The target is a type II toxin-antitoxin system RelE/ParE family toxin from Candidatus Micrarchaeota, or possibly one domain of it: MSNSNLSIFEIKQVDEIEKDFKKIHVQGFGEDFERFLKALPGMLEEKEFYRYQGFVEISGLGKVVGNVYKARKVHCKSLHCKDKFRVIFQVFNKKVRVIEVYYKGNRENEDRQRILKYCQTPP

The starting binder is a nanobody, numbered sequentially rather than by an antibody scheme: QVQLQESGGGLVQAGGSLRLSCAASGSSISNYVMGWYRQAPGKQRELVAVIYRKYASYADSVKGRFTISRDNAKNTVYLQMDSLRPEDTAVYYCNAMKDYYGSGDYWGQGTQVTVSS

A model of the two together, with the target as the first chain:
Amino acid sequence: MSNSNLSIFEIKQVDEIEKDFKKIHVQGFGEDFERFLKALPGMLEEKEFYRYQGFVEISGLGKVVGNVYKARKVHCKSLHCKDKFRVIFQVFNKKVRVIEVYYKGNRENEDRQRILKYCQTPP
Amino acid sequence: QVQLQESGGGLVQAGGSLRLSCAASGSSISNYVMGWYRQAPGKQRELVAVIYRKYASYADSVKGRFTISRDNAKNTVYLQMDSLRPEDTAVYYCNAMKDYYGSGDYWGQGTQVTVSS
């Protein structure tokens, strides 16, 4: 029997995530989002996770600490889709700050002002 | 296709321990995101623990008391539940998801855990 290792990544969310979630009027997505967040530390332990896991690094941000990624493949059971939601998060020194979650039906791209607000400091 | 069967539930006194098993068949679960969920009567189902490969994450309510693990050779996932409390009483379900984006989302039928004071 293999023993599990606890991931060393810590996940925190900015206050605005609760407001983002209220704008997402998709029943049951809360469970999908929670599952995504709970799995994320293990995914980040993989080398080059961004090439194989539906993550894209956001460039052109200027003075940010660490790296900022967009998760493009977040499953939503009620909509039977895996590419309509986006989660934006910052990674530095084994810490993760979740910056934004959005439904592409509501907006096309991430909130770059919010990224710059939070990501000029370590998570 | 993956089929999941939970076992190991039962009645236990508060402070006690139980070990749940989730045996998978149909495909290897080695690259699946495996999870345990629980549902108390009249409540929404909630996530308890997730394991991806060898890395685990837990709900705050069970951190330090529950341990998820997997044995890929036996195609089985476990939930070791220690320091049990009456509020842990629920039906526990095993879940397998082929990847983050939810391809191949499979559920077991559940196993009852009842914690008495």

The site centers on the target's helical stretch from E31 to E45, where charged residues such as R35 and K38 lie among the nonpolar F36, A39 and M43. It extends to the target's N-terminal S4 to S7, strand residues F55 and A71, and a loop bearing K73 and H75. The nanobody's CDR2 lies along the helix and the N-terminal segment, while CDR3 reaches between the helix and that loop. All structures and binding effects here are model predictions, and experiments might show otherwise.

The first round makes G102A in CDR3, which is predicted to impair binding. The glycine only grazes target H75, yet with alanine no reliable pose emerges. The loop may need a backbone shape that glycine adopts most easily.

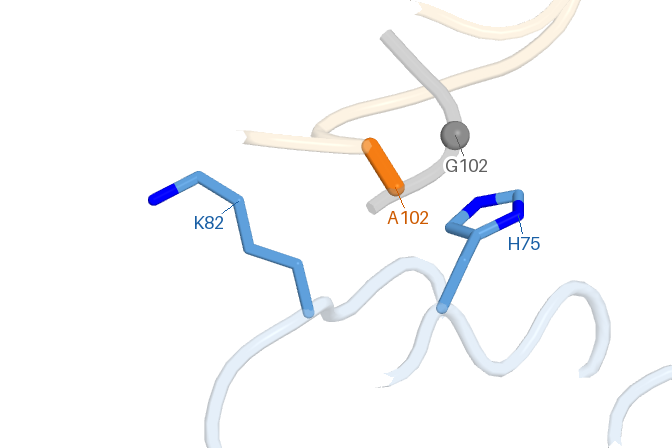
G102A near target H75 and K82, with the old side chain gray, the new one orange and target residues blue. In every panel, a dashed line is a polar contact in that particular model; a bond that most other predictions lack is treated as absent in the text.

Round 2 pairs N95K with Y101R in CDR3, and the variant is predicted to bind much more weakly. In the parent sequence, the best design so far, N95 hydrogen-bonds to target R35 and Y101 rests against target K73. The variant cannot be placed with confidence. Both mutations put positive charge near positive target residues, so repulsion is plausible.

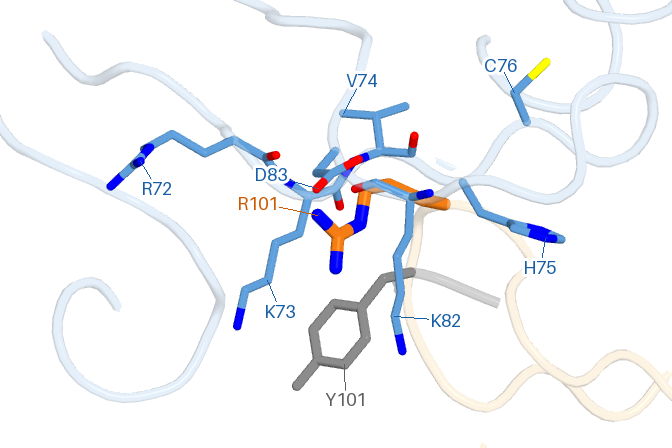
Y101R laid onto the parent's pose, near target K73, V74 and H75.

In round 3, Y100M in CDR3 is predicted to improve binding greatly, and it enters the parent sequence. Tyrosine contacts target F36, A39, M43 and F55. Methionine keeps only F36 and M43, but its backbone now hydrogen-bonds to that of target H75, and binder D105 also gains a hydrogen bond to H75. A flexible nonpolar chain probably lets the loop settle more closely than a rigid ring does.

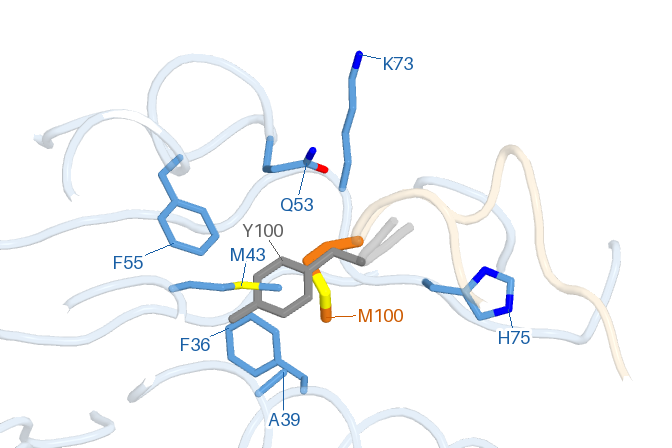
Y100M among target F36, A39, M43, F55 and H75.

Round 4, Y58V in CDR2, is predicted to impair binding severely. The tyrosine lies against target L6 and makes a backbone hydrogen bond to target K38, whereas the valine variant has no dependable pose. Valine is probably too short to cover L6.

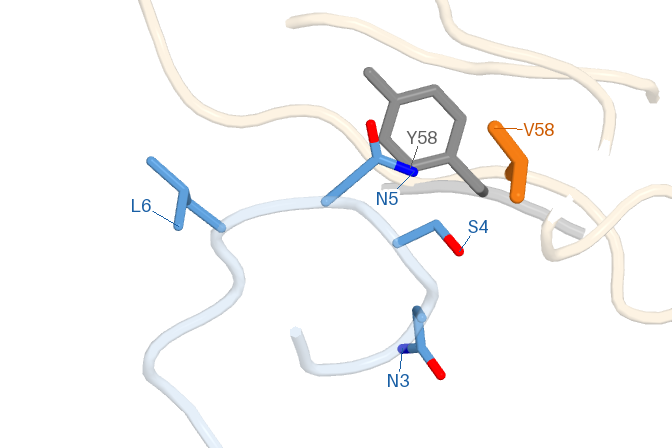
Y58V beside target N3 to L6.

With D105T in CDR3, round 5 is predicted to bind far more weakly. Aspartate forms a salt bridge with target R35 and a hydrogen bond with target H75, while neutral threonine hardly reaches either. Binder Y37 picks up a hydrogen bond to R35, apparently a poor substitute for the charge pair.

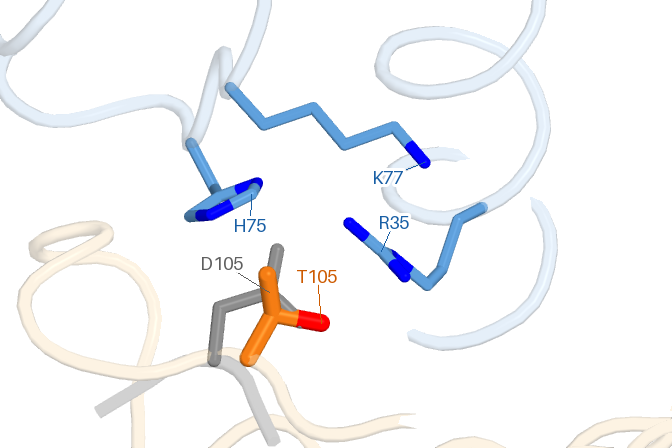
D105T with target R35, H75 and K77.

Round 6 combines Y55L in CDR2 with D99H in CDR3 and is predicted to impair binding sharply. Leucine keeps the tyrosine's contacts with target G42 and E45 but trades E46 for P41. Histidine reaches target M43, where the aspartate had no steady partner. These modest changes do not explain so large a loss.

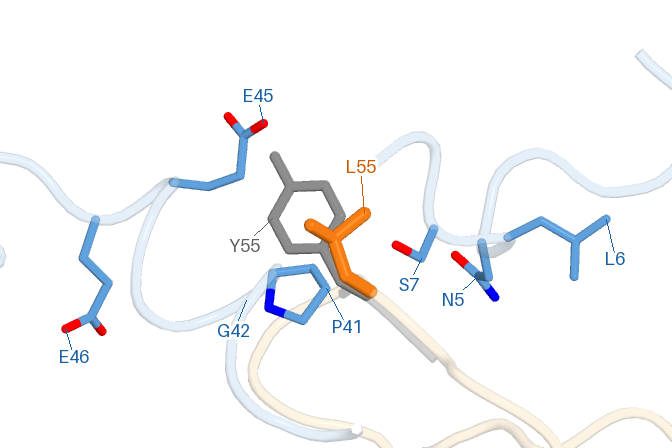
Y55L near target P41, G42, E45 and E46.

Round 7 introduces K54R in CDR2 and M97L in CDR3. The variant is predicted to bind more tightly, and both mutations are carried forward. Position 54 keeps its backbone hydrogen bond to target N5, and position 97 still sits against target R35 and H75. The unchanged contacts leave the source of the gain unclear.

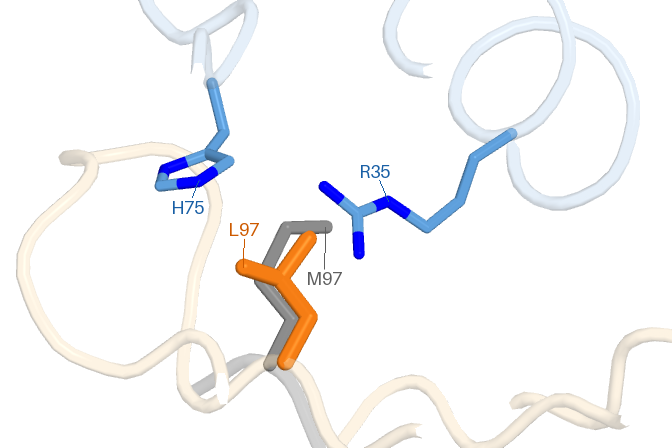
M97L beside target R35 and H75.

In round 8, I51N and S57I in CDR2 are predicted to weaken binding. Position 51 leaves target S4, and position 57 gives up its hydrogen bond to the target's K38 backbone for nonpolar contact with target I11 and P41. The whole pose shifts, breaking the salt bridge between binder R45 and target E31. The new contacts seem not to repay those lost.

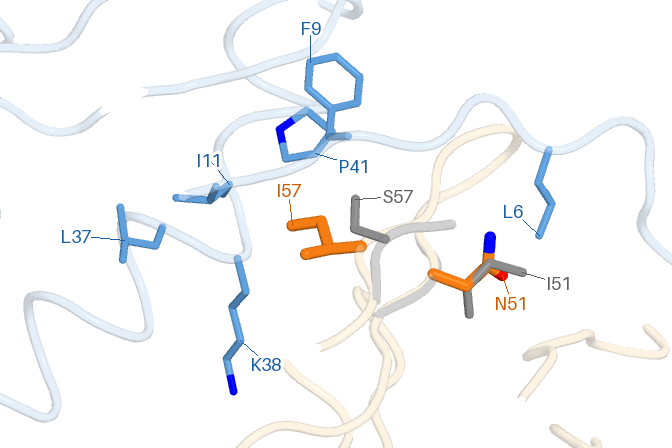
S57I and I51N, with the old binder laid onto the new pose, near target L6, I11, K38 and P41.

Round 9 makes D99E and D105F in CDR3, and is predicted to bind much more weakly. Position 99 stays at the fringe of the interface. Phenylalanine lies against target R35, H75 and K77 but cannot make the aspartate's salt bridge or hydrogen bond, and the backbone bonds from binder R54 and I68 to the target's N-terminus also vanish. The result echoes round 5, although D99E may contribute.

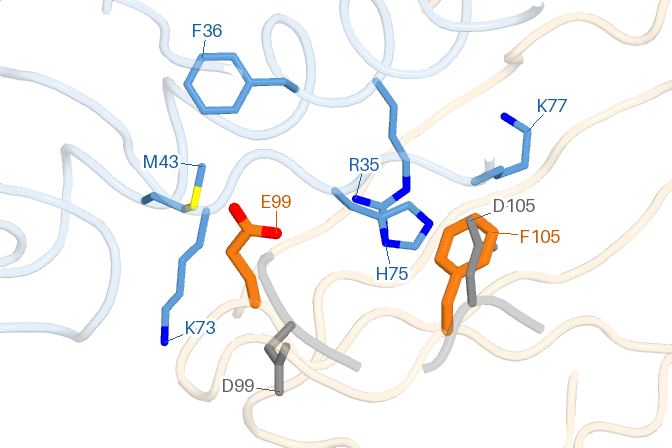
D105F and D99E with target R35, K73, H75 and K77.

S103G in CDR3, in round 10, leaves predicted binding about the same and is not adopted. Serine merely brushes target H75 and glycine has no steady contact, so little seems to be at stake.

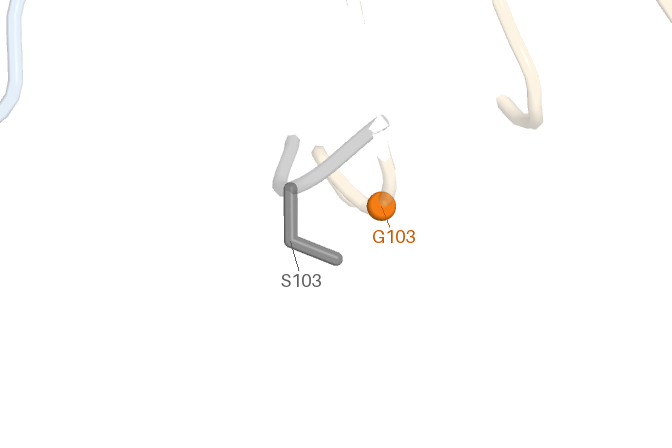
S103G, with no target residue close enough to draw.

Round 11 brings V50E and I51T into CDR2, a pair predicted to impair binding greatly. The parent's V50 covers target K38 and A39 and its I51 touches target S4, but the variant finds no convincing pose. Despite the nearby lysine, burying a glutamate against the helix may be costly, and threonine removes further nonpolar surface.

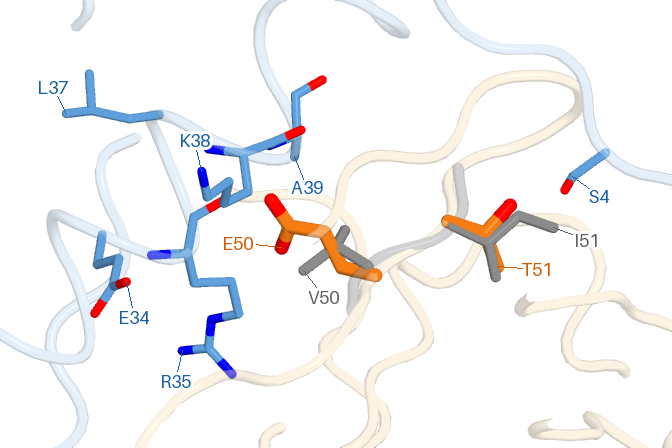
V50E and I51T laid onto the parent's pose, near target S4, K38 and A39.

Round 12, with A56N in CDR2 and G102Y in CDR3, is predicted to bind far more weakly. Both original residues are small and hydrogen-bond through their backbones, A56 to target N5 and G102 to target H75. The variant's placement is uncertain. Larger side chains may obstruct these close approaches, consistent with G102A.

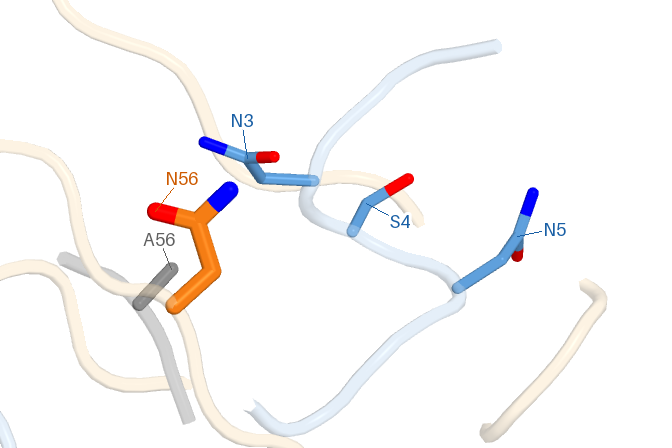
A56N beside target N3, S4 and N5.

In round 13, Y58Q and D105S are predicted to impair binding heavily. Glutamine loses target L6 and scarcely meets target K38, serine loses target R35 and H75, and binder S57 no longer bonds to the K38 backbone. Each position has already fared poorly when changed alone, so both may contribute.

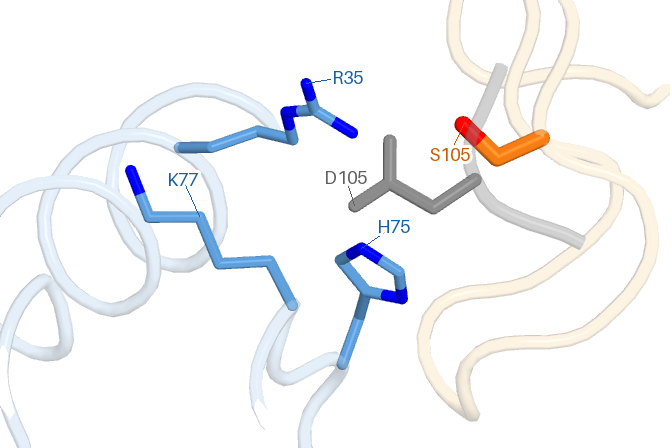
D105S with target R35, H75 and K77.

Round 14 tries R54Y, with essentially no change in predicted binding, and the parent sequence keeps arginine. The hydrogen bond to target N5 persists. Because it uses the backbone, it can presumably tolerate quite different side chains.

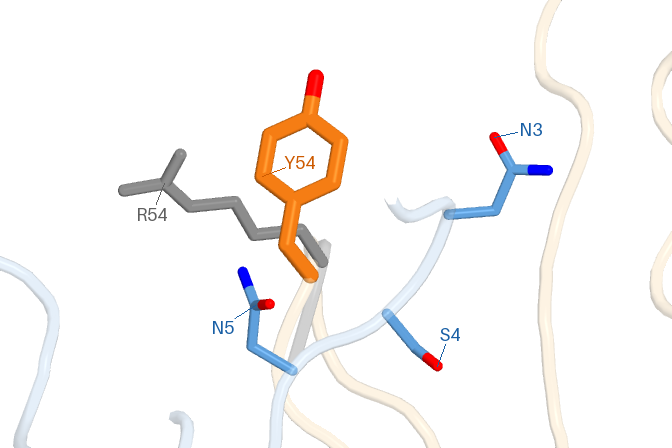
R54Y near target N3, S4 and N5.

L97I, in round 15, is predicted to bind more weakly. Both isomers touch target R35 and H75, so the contacts offer no explanation. Isoleucine branches closer to the backbone and may fit less comfortably.

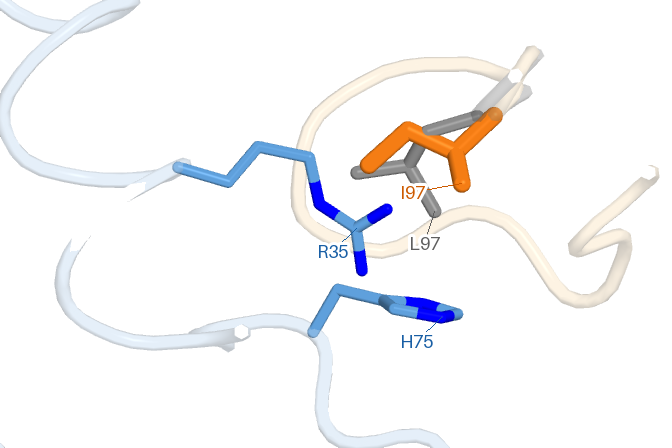
L97I beside target R35 and H75.

Round 16 joins V33I in CDR1 with Y101F in CDR3. The pair is predicted to improve binding and becomes part of the parent sequence. Isoleucine has less contact with target A39 than valine had. Phenylalanine leaves target K73 and nestles among target M43, Y52, G54, F55, A71 and V74, while binder M100 gains contact with target R35. Losing the hydroxyl plausibly lets the ring enter this largely nonpolar pocket, though neither mutation is tested alone.

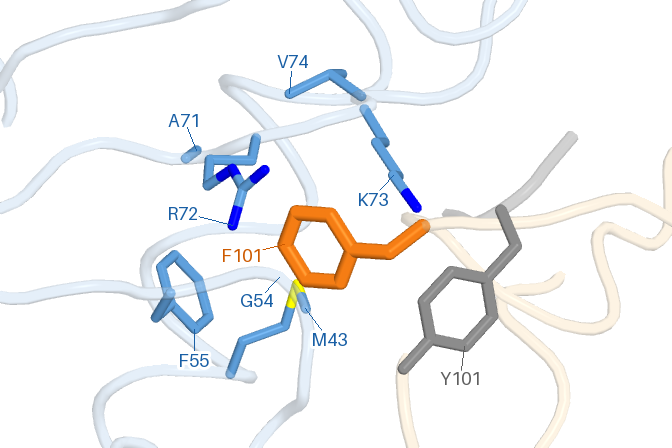
Y101F among target M43, G54, F55, A71, K73 and V74.

In round 17, Y52S in the binder's CDR2 is predicted to impair binding severely. The tyrosine lies over target G42 and M43 and hydrogen-bonds to the target's own Y52. Serine keeps none of this, and binder F101 loses target M43, Y52 and G54. The two aromatic residues therefore seem to work together.

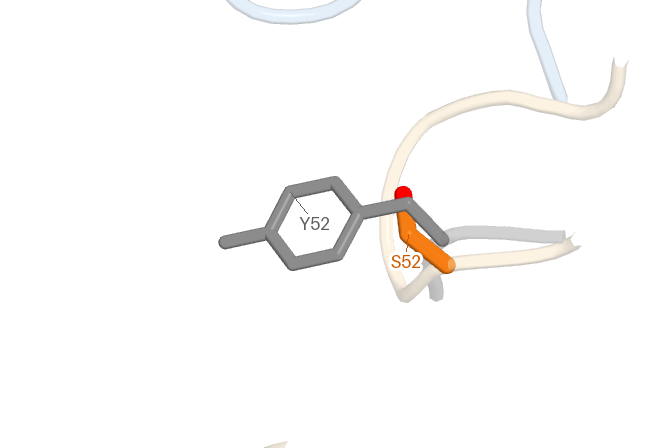
Y52S, with the old binder laid onto the new pose and no target residue close enough to draw.

Round 18 makes M100Y and F101V, and is predicted to bind more weakly. Tyrosine still touches target F36 and M43 but lacks the backbone bond to target H75, as it did before round 3. Valine makes no lasting contact, probably being too short for the pocket.

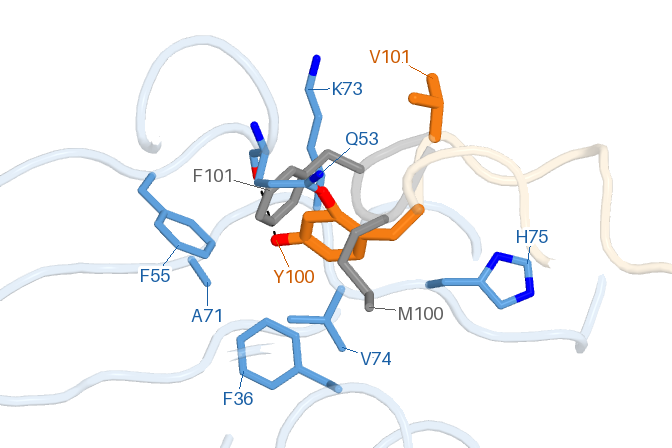
M100Y and F101V near target F36, F55, V74 and H75.

The best design is that of round 16, carrying V33I, K54R, M97L, Y100M and Y101F. It has a confidently modelled interface and is predicted to bind far more tightly than the start: QVQLQESGGGLVQAGGSLRLSCAASGSSISNYIMGWYRQAPGKQRELVAVIYRRYASYADSVKGRFTISRDNAKNTVYLQMDSLRPEDTAVYYCNALKDMFGSGDYWGQGTQVTVSS

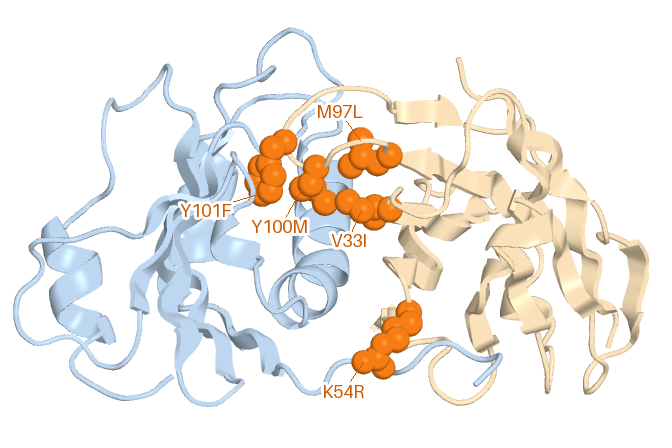
The final complex, with the target pale blue, the binder pale orange and side chains that differ from the start as orange spheres.

Against this target, the predictions favor a CDR3 with flexible methionine at 100 against target F36 and M43, phenylalanine at 101 in the adjoining pocket, and leucine over isoleucine at 97. They favor glycine at 102, whose backbone bonds to target H75, and aspartate at 105 to engage target R35 and H75. In CDR2, they favor tyrosines at 52 and 58, covering target M43 and L6. On the less certain evidence of paired mutations, they also favor nonpolar residues at 50 and 51, tyrosine at 55 and small residues at 56 and 57. Positions 54 and 103 tolerate the substitutions tried. The changes to avoid are those that shrink the interface aromatics at 52, 58 and 101, enlarge 102 or remove the charge at 105, and probably those that add positive charge facing target R35 and K73.